The target is an anti-sigma factor antagonist from Bacteroidota.

Target sequence: MEFTYKIEEKKDYCVLHFSGNLIEKSQALEMFDRFEELLNKDCKKFVIDMAGFKYMNSTGLNTLITILTKARKSGGEAIIASVPDNIKSLMLITKLNNIFTIAGNESEAEKLFLKEA

Starting minibinder sequence: SKEEEKKRILREIDELADKLRRIFDKGFAELMKARSEGDKKKAKEVMEEMKEAADPKVKRLKELFKEYRKLQ

Modelled complex:
């Protein structure tokens, strides 16, 4: 199963919808080009929607780390939404829940962004 | 200076992110191997090793994000 993504630009944030499997870094290169374009357009708030994401290996986890660091280095934020239970468990074990904000779904992530001043 | 402090923080963020990515590359490869062999004891050991290696770096990275935000 290949990796695919879709971008939705909303009024107050952008959504990156991930689907499939991310096994090799090369699969995400185009997504990162588009992500950088969004950062250059001053989109600073991102929701990473993982509802369609089935398998997460180190490439997938490391992609999330890279997105988070780039967003925060730009003065923004990334919220991870719809995280499968097995991936959520891995984030707790590795303590990544201490640097990621995790929401149950995109709607909950939107509420977190709207509460920001 | 403030600009020098920002550059130091950004370098350390990048270094820690790189170290974390390497920890997970190694750990997930070992975890997949242990699971494919049905070795539950090794799988638990790998998970604990990843936790021990990652925890101080995640904690430091969290602090660096807070420091950087204050300088923006």

All structures and binding effects described here are computed, and none has been measured.

Are the binder mutations Lys19Glu, Met47Glu and Val58Ala together likely to strengthen binding?

No, they are predicted to weaken it, so the starting design remains the current lead. On the binder's second helix, Met47 rests against target Ile93, and Val58 against target Lys95 and Ile99. Charged glutamate and small alanine only graze those residues, suggesting a loss of nonpolar packing. Position 19, on the first helix, has no lasting contact in either form.

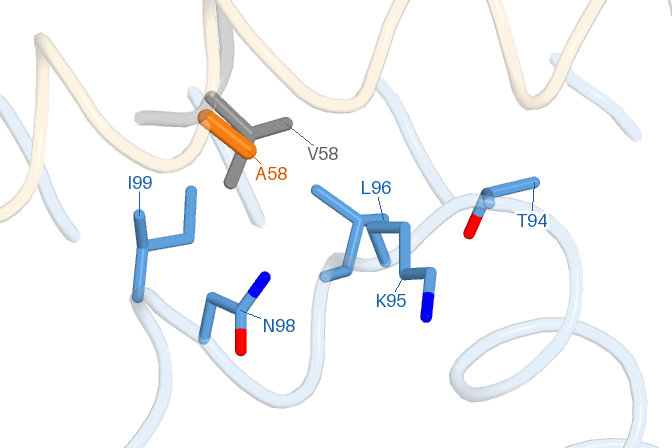
Val58Ala, with the old side chain in gray, the new one in orange and target residues, including Lys95, Asn98 and Ile99, in blue. Here and below, any dashes link polar atoms that lie close in one sampled model; only those that persist from model to model count as bonds in the text.

Is it true, as my colleague thinks, that a candidate with Val58Thr and Tyr68Phe binds more poorly than the current lead?

No, it is predicted to bind more strongly, and both second-helix mutations are carried forward. Threonine is about valine's size and still packs against target Lys95, but it brings a hydroxyl and forms hydrogen bonds to the Lys95 backbone and Asn98. Phe68 lies against target Lys73, as tyrosine does. Nearby, binder Asp55 gains a salt bridge to Lys95 and a hydrogen bond to Asn98. This polar network may explain the gain, though neither mutation is tested alone.

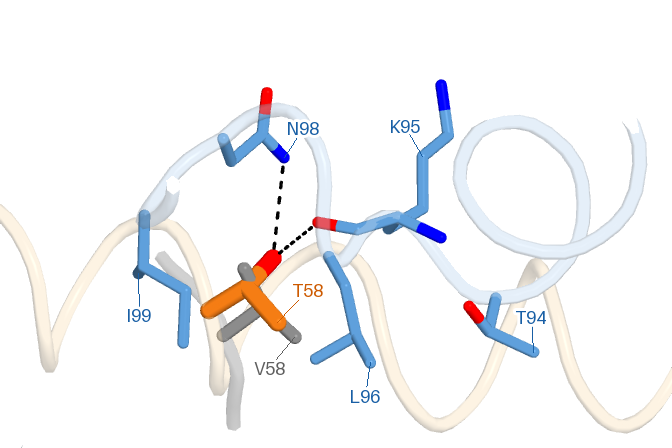
Val58Thr beside target Lys95, Asn98 and Ile99.

How does predicted affinity change with Phe24Tyr?

It holds steady, and the current lead stays. This first-helix ring still meets target Ile65, Thr94 and Leu96. Tyrosine adds a hydrogen bond to the Thr94 backbone but loses contact with target Leu61, and the changes may cancel.

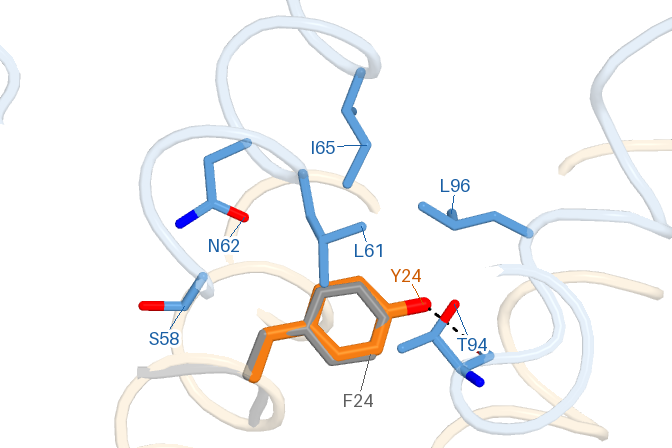
Phe24Tyr among target Leu61, Ile65, Thr94 and Leu96.

What effect do Phe65Leu and Phe68Met have on affinity?

None is discernible in the prediction, so neither is kept. Late in the second helix, Leu65 retains target Thr69 and Arg72 and adds Leu68 and Ile99, while Met68 reaches target Arg72 as well as Lys73. Losses elsewhere, including binder Asp14's salt bridge to Lys73, may offset the wider packing.

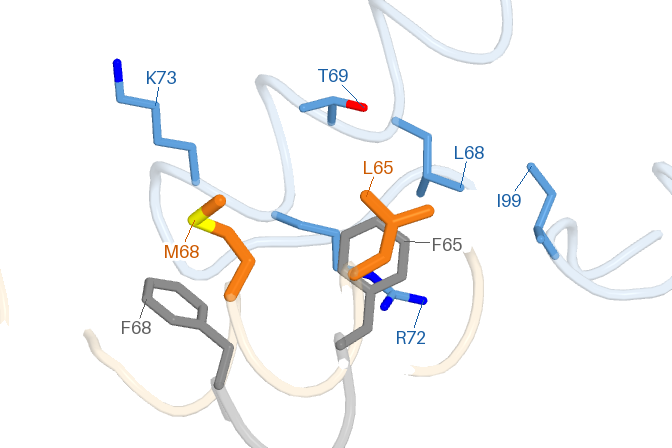
Phe65Leu and Phe68Met with target Leu68, Thr69, Arg72, Lys73 and Ile99.

If we swap in Met47Phe, Lys62Arg and Phe65Asn, does the binder hold onto the target any differently?

Yes, its predicted hold loosens, and these second-helix mutations are dropped. Phe47 loses methionine's contact with target Ile93, while Arg62 settles against target Asn98. Asn65 hydrogen-bonds to target Arg72 and meets Ile99, but gives up the ring's packing against Thr69 and Arg72. The binder shifts, and its Phe24 leaves target Leu61 and Ile65, so lost hydrophobic contact is a plausible cause.

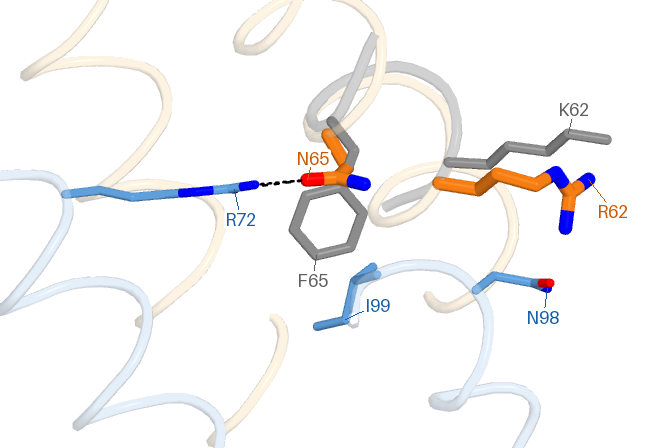
Phe65Asn and Lys62Arg near target Arg72, Asn98 and Ile99, with the old binder laid onto the new pose.

Could you check whether Arg21Ala, Phe28Met and Lys62Leu give the target a stronger partner?

They give a weaker predicted partner, and the current lead stands. On the first helix, Arg21 lies along target Asn62 and hydrogen-bonds to Thr66, whereas short, nonpolar alanine meets only Ser58. Met28 keeps target Leu90 and finds Tyr55 but loses Asn57, Ser58 and Leu61. On the second helix, Leu62 packs against target Ile99. The whole binder also moves, making the cost hard to assign.

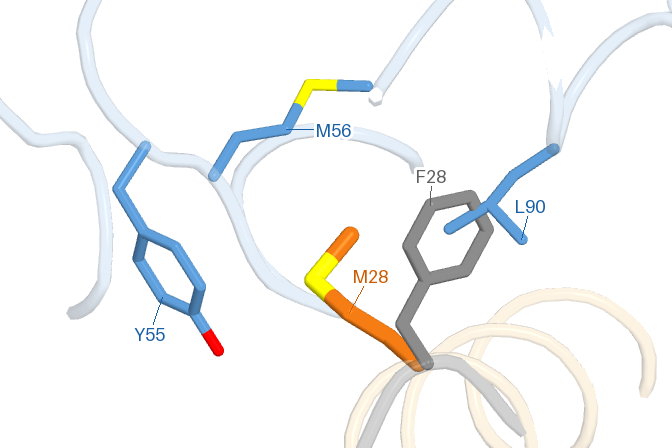
Phe28Met near target Tyr55, Met56 and Leu90, with the old binder overlaid on the new pose.

Are Leu20Tyr, Asp25Gln and Gln72Leu likely to strengthen binding?

No, they are predicted to weaken it greatly and are discarded. On the first helix, Asp25 hydrogen-bonds to target Ser58 and Asn62, while glutamine only brushes Ser58. The larger Tyr20 reaches target Leu61 and Leu96, and the binder's terminal residue 72 remains peripheral. The pose shifts, breaking the links from binder Asp14 and Arg21 to target Lys73 and Thr66. The new packing apparently cannot replace the lost polar contacts.

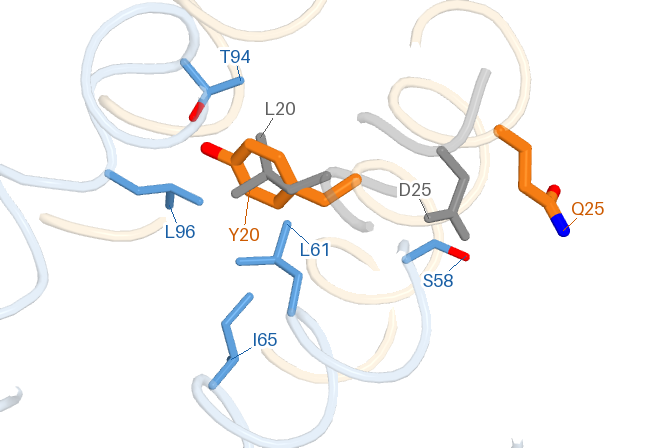
Leu20Tyr and Asp25Gln near target Ser58, Leu61 and Leu96, with the old binder superimposed on the new pose.

My colleague thinks a candidate with Asp14Phe and Ala54Ile binds more poorly than the current lead; do you agree?

Yes, predicted binding is far weaker, and neither mutation is kept. On the first helix, Phe14 meets target Thr69 but cannot form aspartate's salt bridge with Lys73. On the second, Ile54 presses against target Thr94 and Leu96, where alanine makes little contact. Its bulk may displace binder Phe24, which loses target Ile65 and Thr94, though either mutation could be responsible.

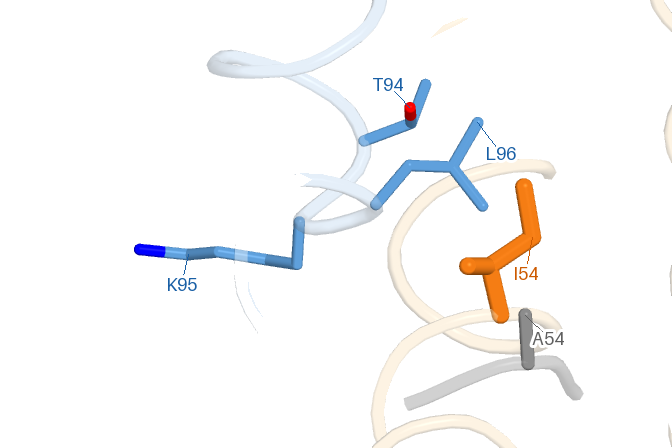
Ala54Ile beside target Thr94, Lys95 and Leu96.

What happens to predicted affinity with Gln72Ser?

It stays level, and the current lead is unchanged. At the binder's tip, glutamine only skims target Lys73 and Gly75, so there seems little to lose when the shorter serine makes no stable contact.

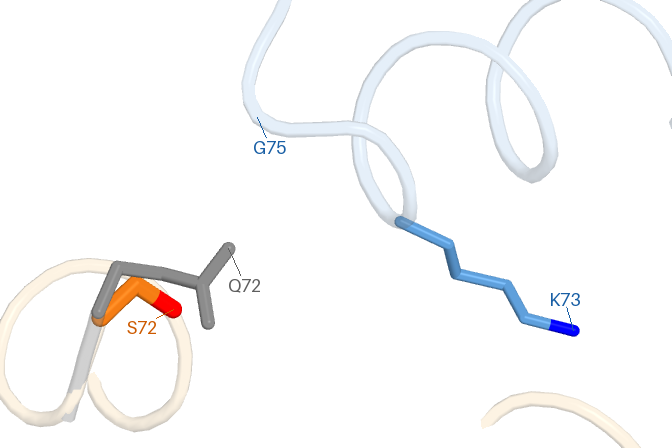
Gln72Ser near target Lys73 and Gly75.

How would you evaluate the effect of Arg69Lys on affinity?

It has no discernible computed effect and is not adopted. Binder Arg69, near the end of the second helix, sits close to the like charge of target Arg72. Lysine has no persistent target contact and is still positive, so it presumably offers no new attraction.

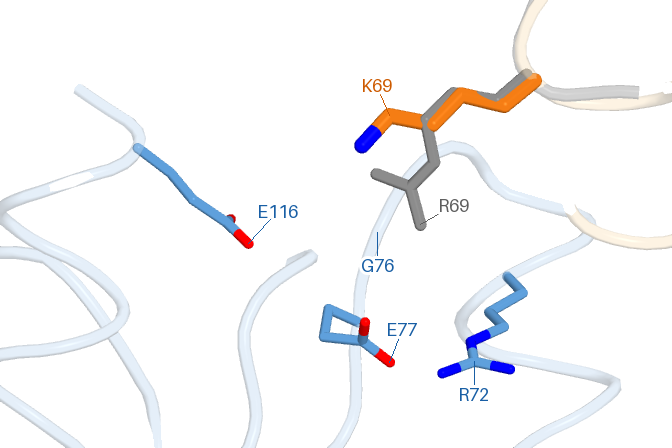
Arg69Lys with target Arg72, Gly76, Glu77 and Glu116.

If we swap in Ala17Glu, does the binder hold on any differently?

Yes, it is predicted to hold on better, and this candidate becomes the current lead. From the first helix, alanine scarcely reaches target Ile65 and Thr69. Glutamate packs against both and hydrogen-bonds to target Thr66 and Thr69. Its length and carboxylate appear well suited to those threonine hydroxyls, outweighing the loss of binder Asp25's hydrogen bond to target Asn62.

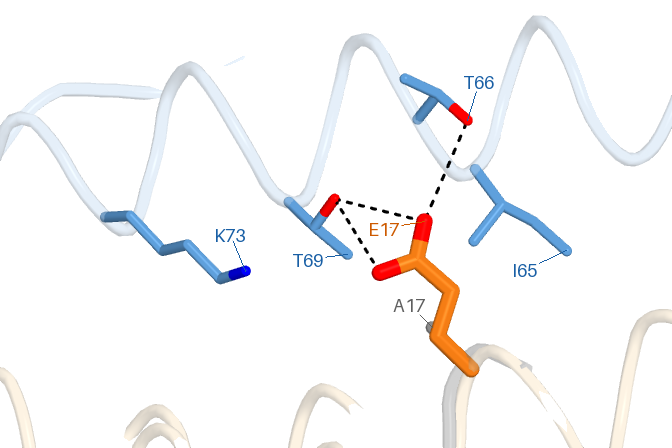
Ala17Glu beside target Ile65, Thr66, Thr69 and Lys73.

If you have time, could you check whether Arg21Leu with Met50Gln makes a stronger partner?

It makes a weaker one in the prediction and is set aside. Leu21 packs against target Asn62 and Ile65, but its side chain cannot make arginine's hydrogen bond to Thr66. On the second helix, Gln50 loses methionine's faint contact with target Ile93, and neighboring binder Lys51 also lets go of Ile93. Either site could contribute.

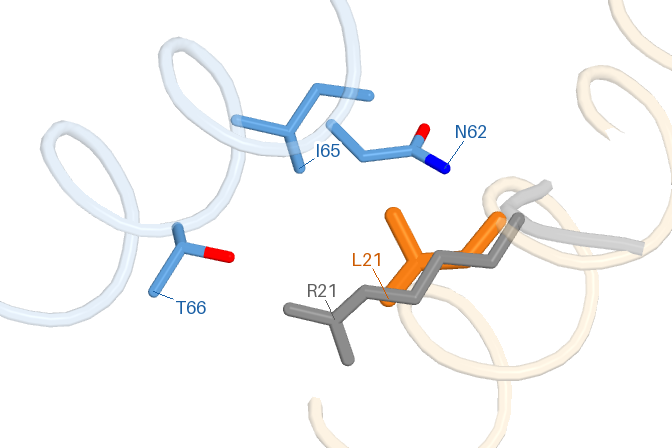
Arg21Leu with target Asn62, Ile65 and Thr66.

Are Arg21Lys, Phe24Asn and Arg69Asp likely to strengthen binding?

Yes, stronger binding is predicted, and all three join the current lead. Lys21 preserves the contacts with target Asn62 and Thr66. Asn24 gives up packing against target Leu61, Ile65 and Leu96, but keeps Thr94 and hydrogen-bonds to Asn62, as binder Asp25 now does again. Asp69 loses arginine's salt bridge with target Glu77 but forms one with target Arg72, turning repulsion into attraction. Better polar and charge pairing may explain the gain, though no single mutation can be credited.

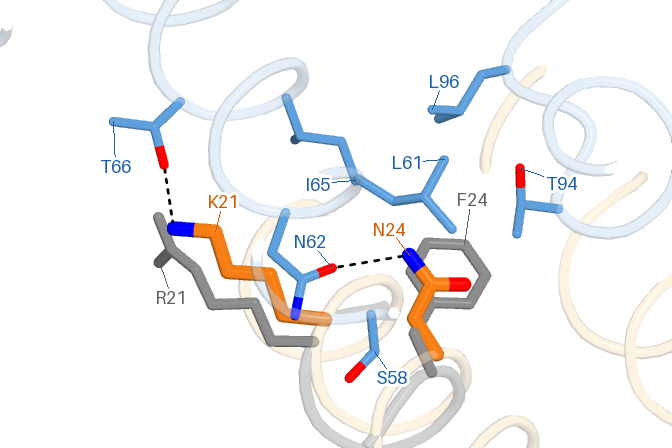
Phe24Asn and Arg21Lys among target Leu61, Asn62, Ile65, Thr66 and Thr94.

Is it true, as my colleague suspects, that Phe28Pro with Phe65Ser binds more poorly than the current lead?

Yes, it is predicted to bind far more poorly and is dropped. In the current lead, Phe28 covers target Asn57, Ser58, Leu61 and Leu90, and Phe65 covers target Leu68, Thr69 and Arg72. The candidate cannot be placed reliably on the target, so its contacts are unknown. Removing both rings probably costs packing, and proline may also disrupt the first helix.

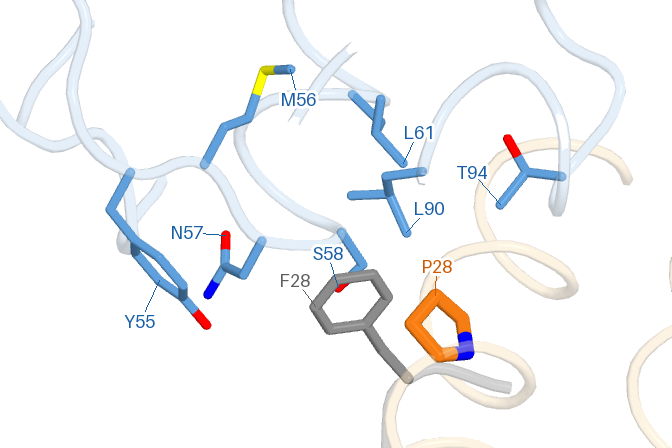
Phe28Pro with target Asn57, Ser58, Leu61 and Leu90.

What change in predicted affinity results from Lys21Glu and Phe28Tyr?

It holds steady, so the current lead remains. Glu21 still lies against target Asn62 but loses lysine's hydrogen bonds, including the one to Thr66. Tyr28 keeps most of the ring's packing, trading target Leu61 for a hydrogen bond to Tyr55. The effects may offset each other, and a positive charge at binder position 21 seems dispensable in this pairing.

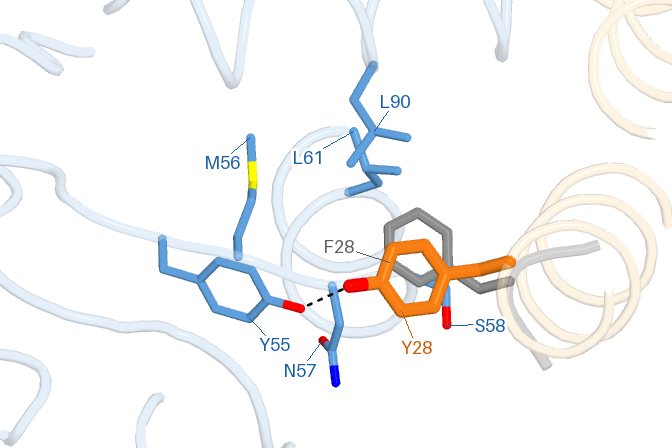
Phe28Tyr beside target Tyr55, Asn57, Ser58, Leu61 and Leu90.

What effect do Lys21Met, Met32Leu and Thr58Trp have on affinity?

Computed affinity falls sharply, and none is kept. Trp58 reaches further across the target, to Ile65, Leu96 and Phe100, and bonds to the Thr94 backbone, but loses threonine's hydrogen bond to Asn98. Binder positions 21 and 17 both lose their hydrogen bonds to target Thr66. Position 32, on the first helix, has no lasting contact either way. Extra nonpolar bulk seems a poor exchange for these polar links.

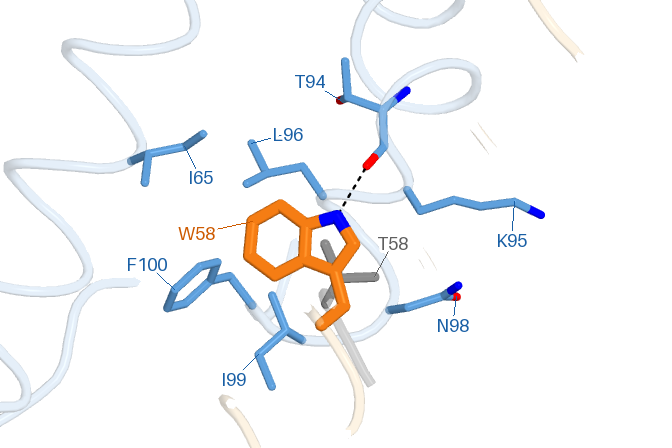
Thr58Trp among target Ile65, Thr94, Leu96, Asn98 and Phe100.

If we swap in Phe28Met alone, does the binder hold on any differently?

Not really; the predicted hold is about the same, and Phe28 stays. Methionine keeps target Ser58, Leu61 and Leu90, though contact with Asn57 is lost, as is binder Glu17's hydrogen bond to target Thr66. A flexible hydrophobic side chain apparently suffices, hinting that the earlier loss with Arg21Ala and Lys62Leu is not due to Met28 alone.

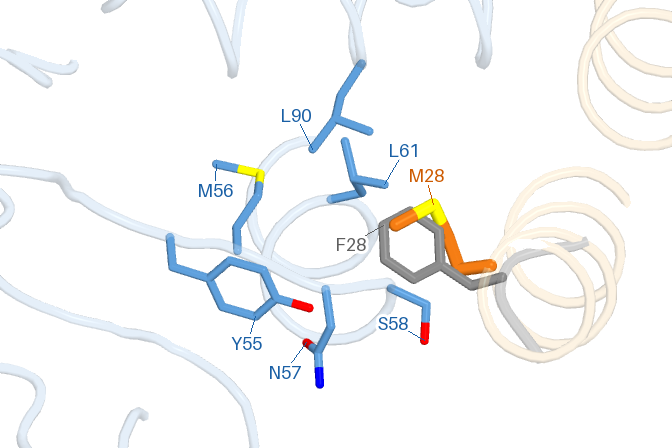
Phe28Met with target Asn57, Ser58, Leu61 and Leu90.

Which design comes out best overall?

It is the one carrying Ala17Glu, Arg21Lys, Phe24Asn, Val58Thr, Tyr68Phe and Arg69Asp. It is predicted to bind far better than the starting design, with a confidently modelled interface.

Final sequence: SKEEEKKRILREIDELEDKLKRINDKGFAELMKARSEGDKKKAKEVMEEMKEAADPKTKRLKELFKEFDKLQ

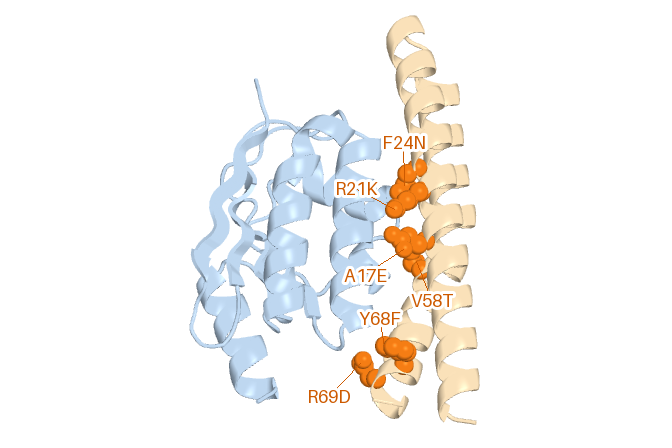
The whole final complex, with the target in pale blue, the binder in pale orange and side chains that differ from the start as orange spheres.

What does this target want from a binder?

Along the binder's first helix, the predictions favor polar side chains: Asp14 for target Lys73, Glu17 for Thr66 and Thr69, a long polar residue at 21 and asparagine at 24 for Asn62, and Asp25 for Ser58 and Asn62. Along the second, they favor compact Thr58 and acidic Asp55 beside target Lys95 and Asn98, and Asp69 opposite target Arg72. Only Glu17's benefit is shown in isolation.

Around these, the predictions favor hydrophobic packing. Binder position 28 accepts phenylalanine, methionine or tyrosine against target Leu90, position 65 takes phenylalanine or leucine against target Thr69 and Arg72, and position 68 takes phenylalanine or methionine beside target Lys73. Binder Met47 covers target Ile93.

The predictions disfavor candidates that remove the acids at binder positions 14 or 25, make 21 nonpolar, replace Met47, add bulk at 20 or 54, or place proline at 28, alanine or tryptophan at 58, or a small polar residue at 65. These cautions all come from combined mutations, so each is tentative.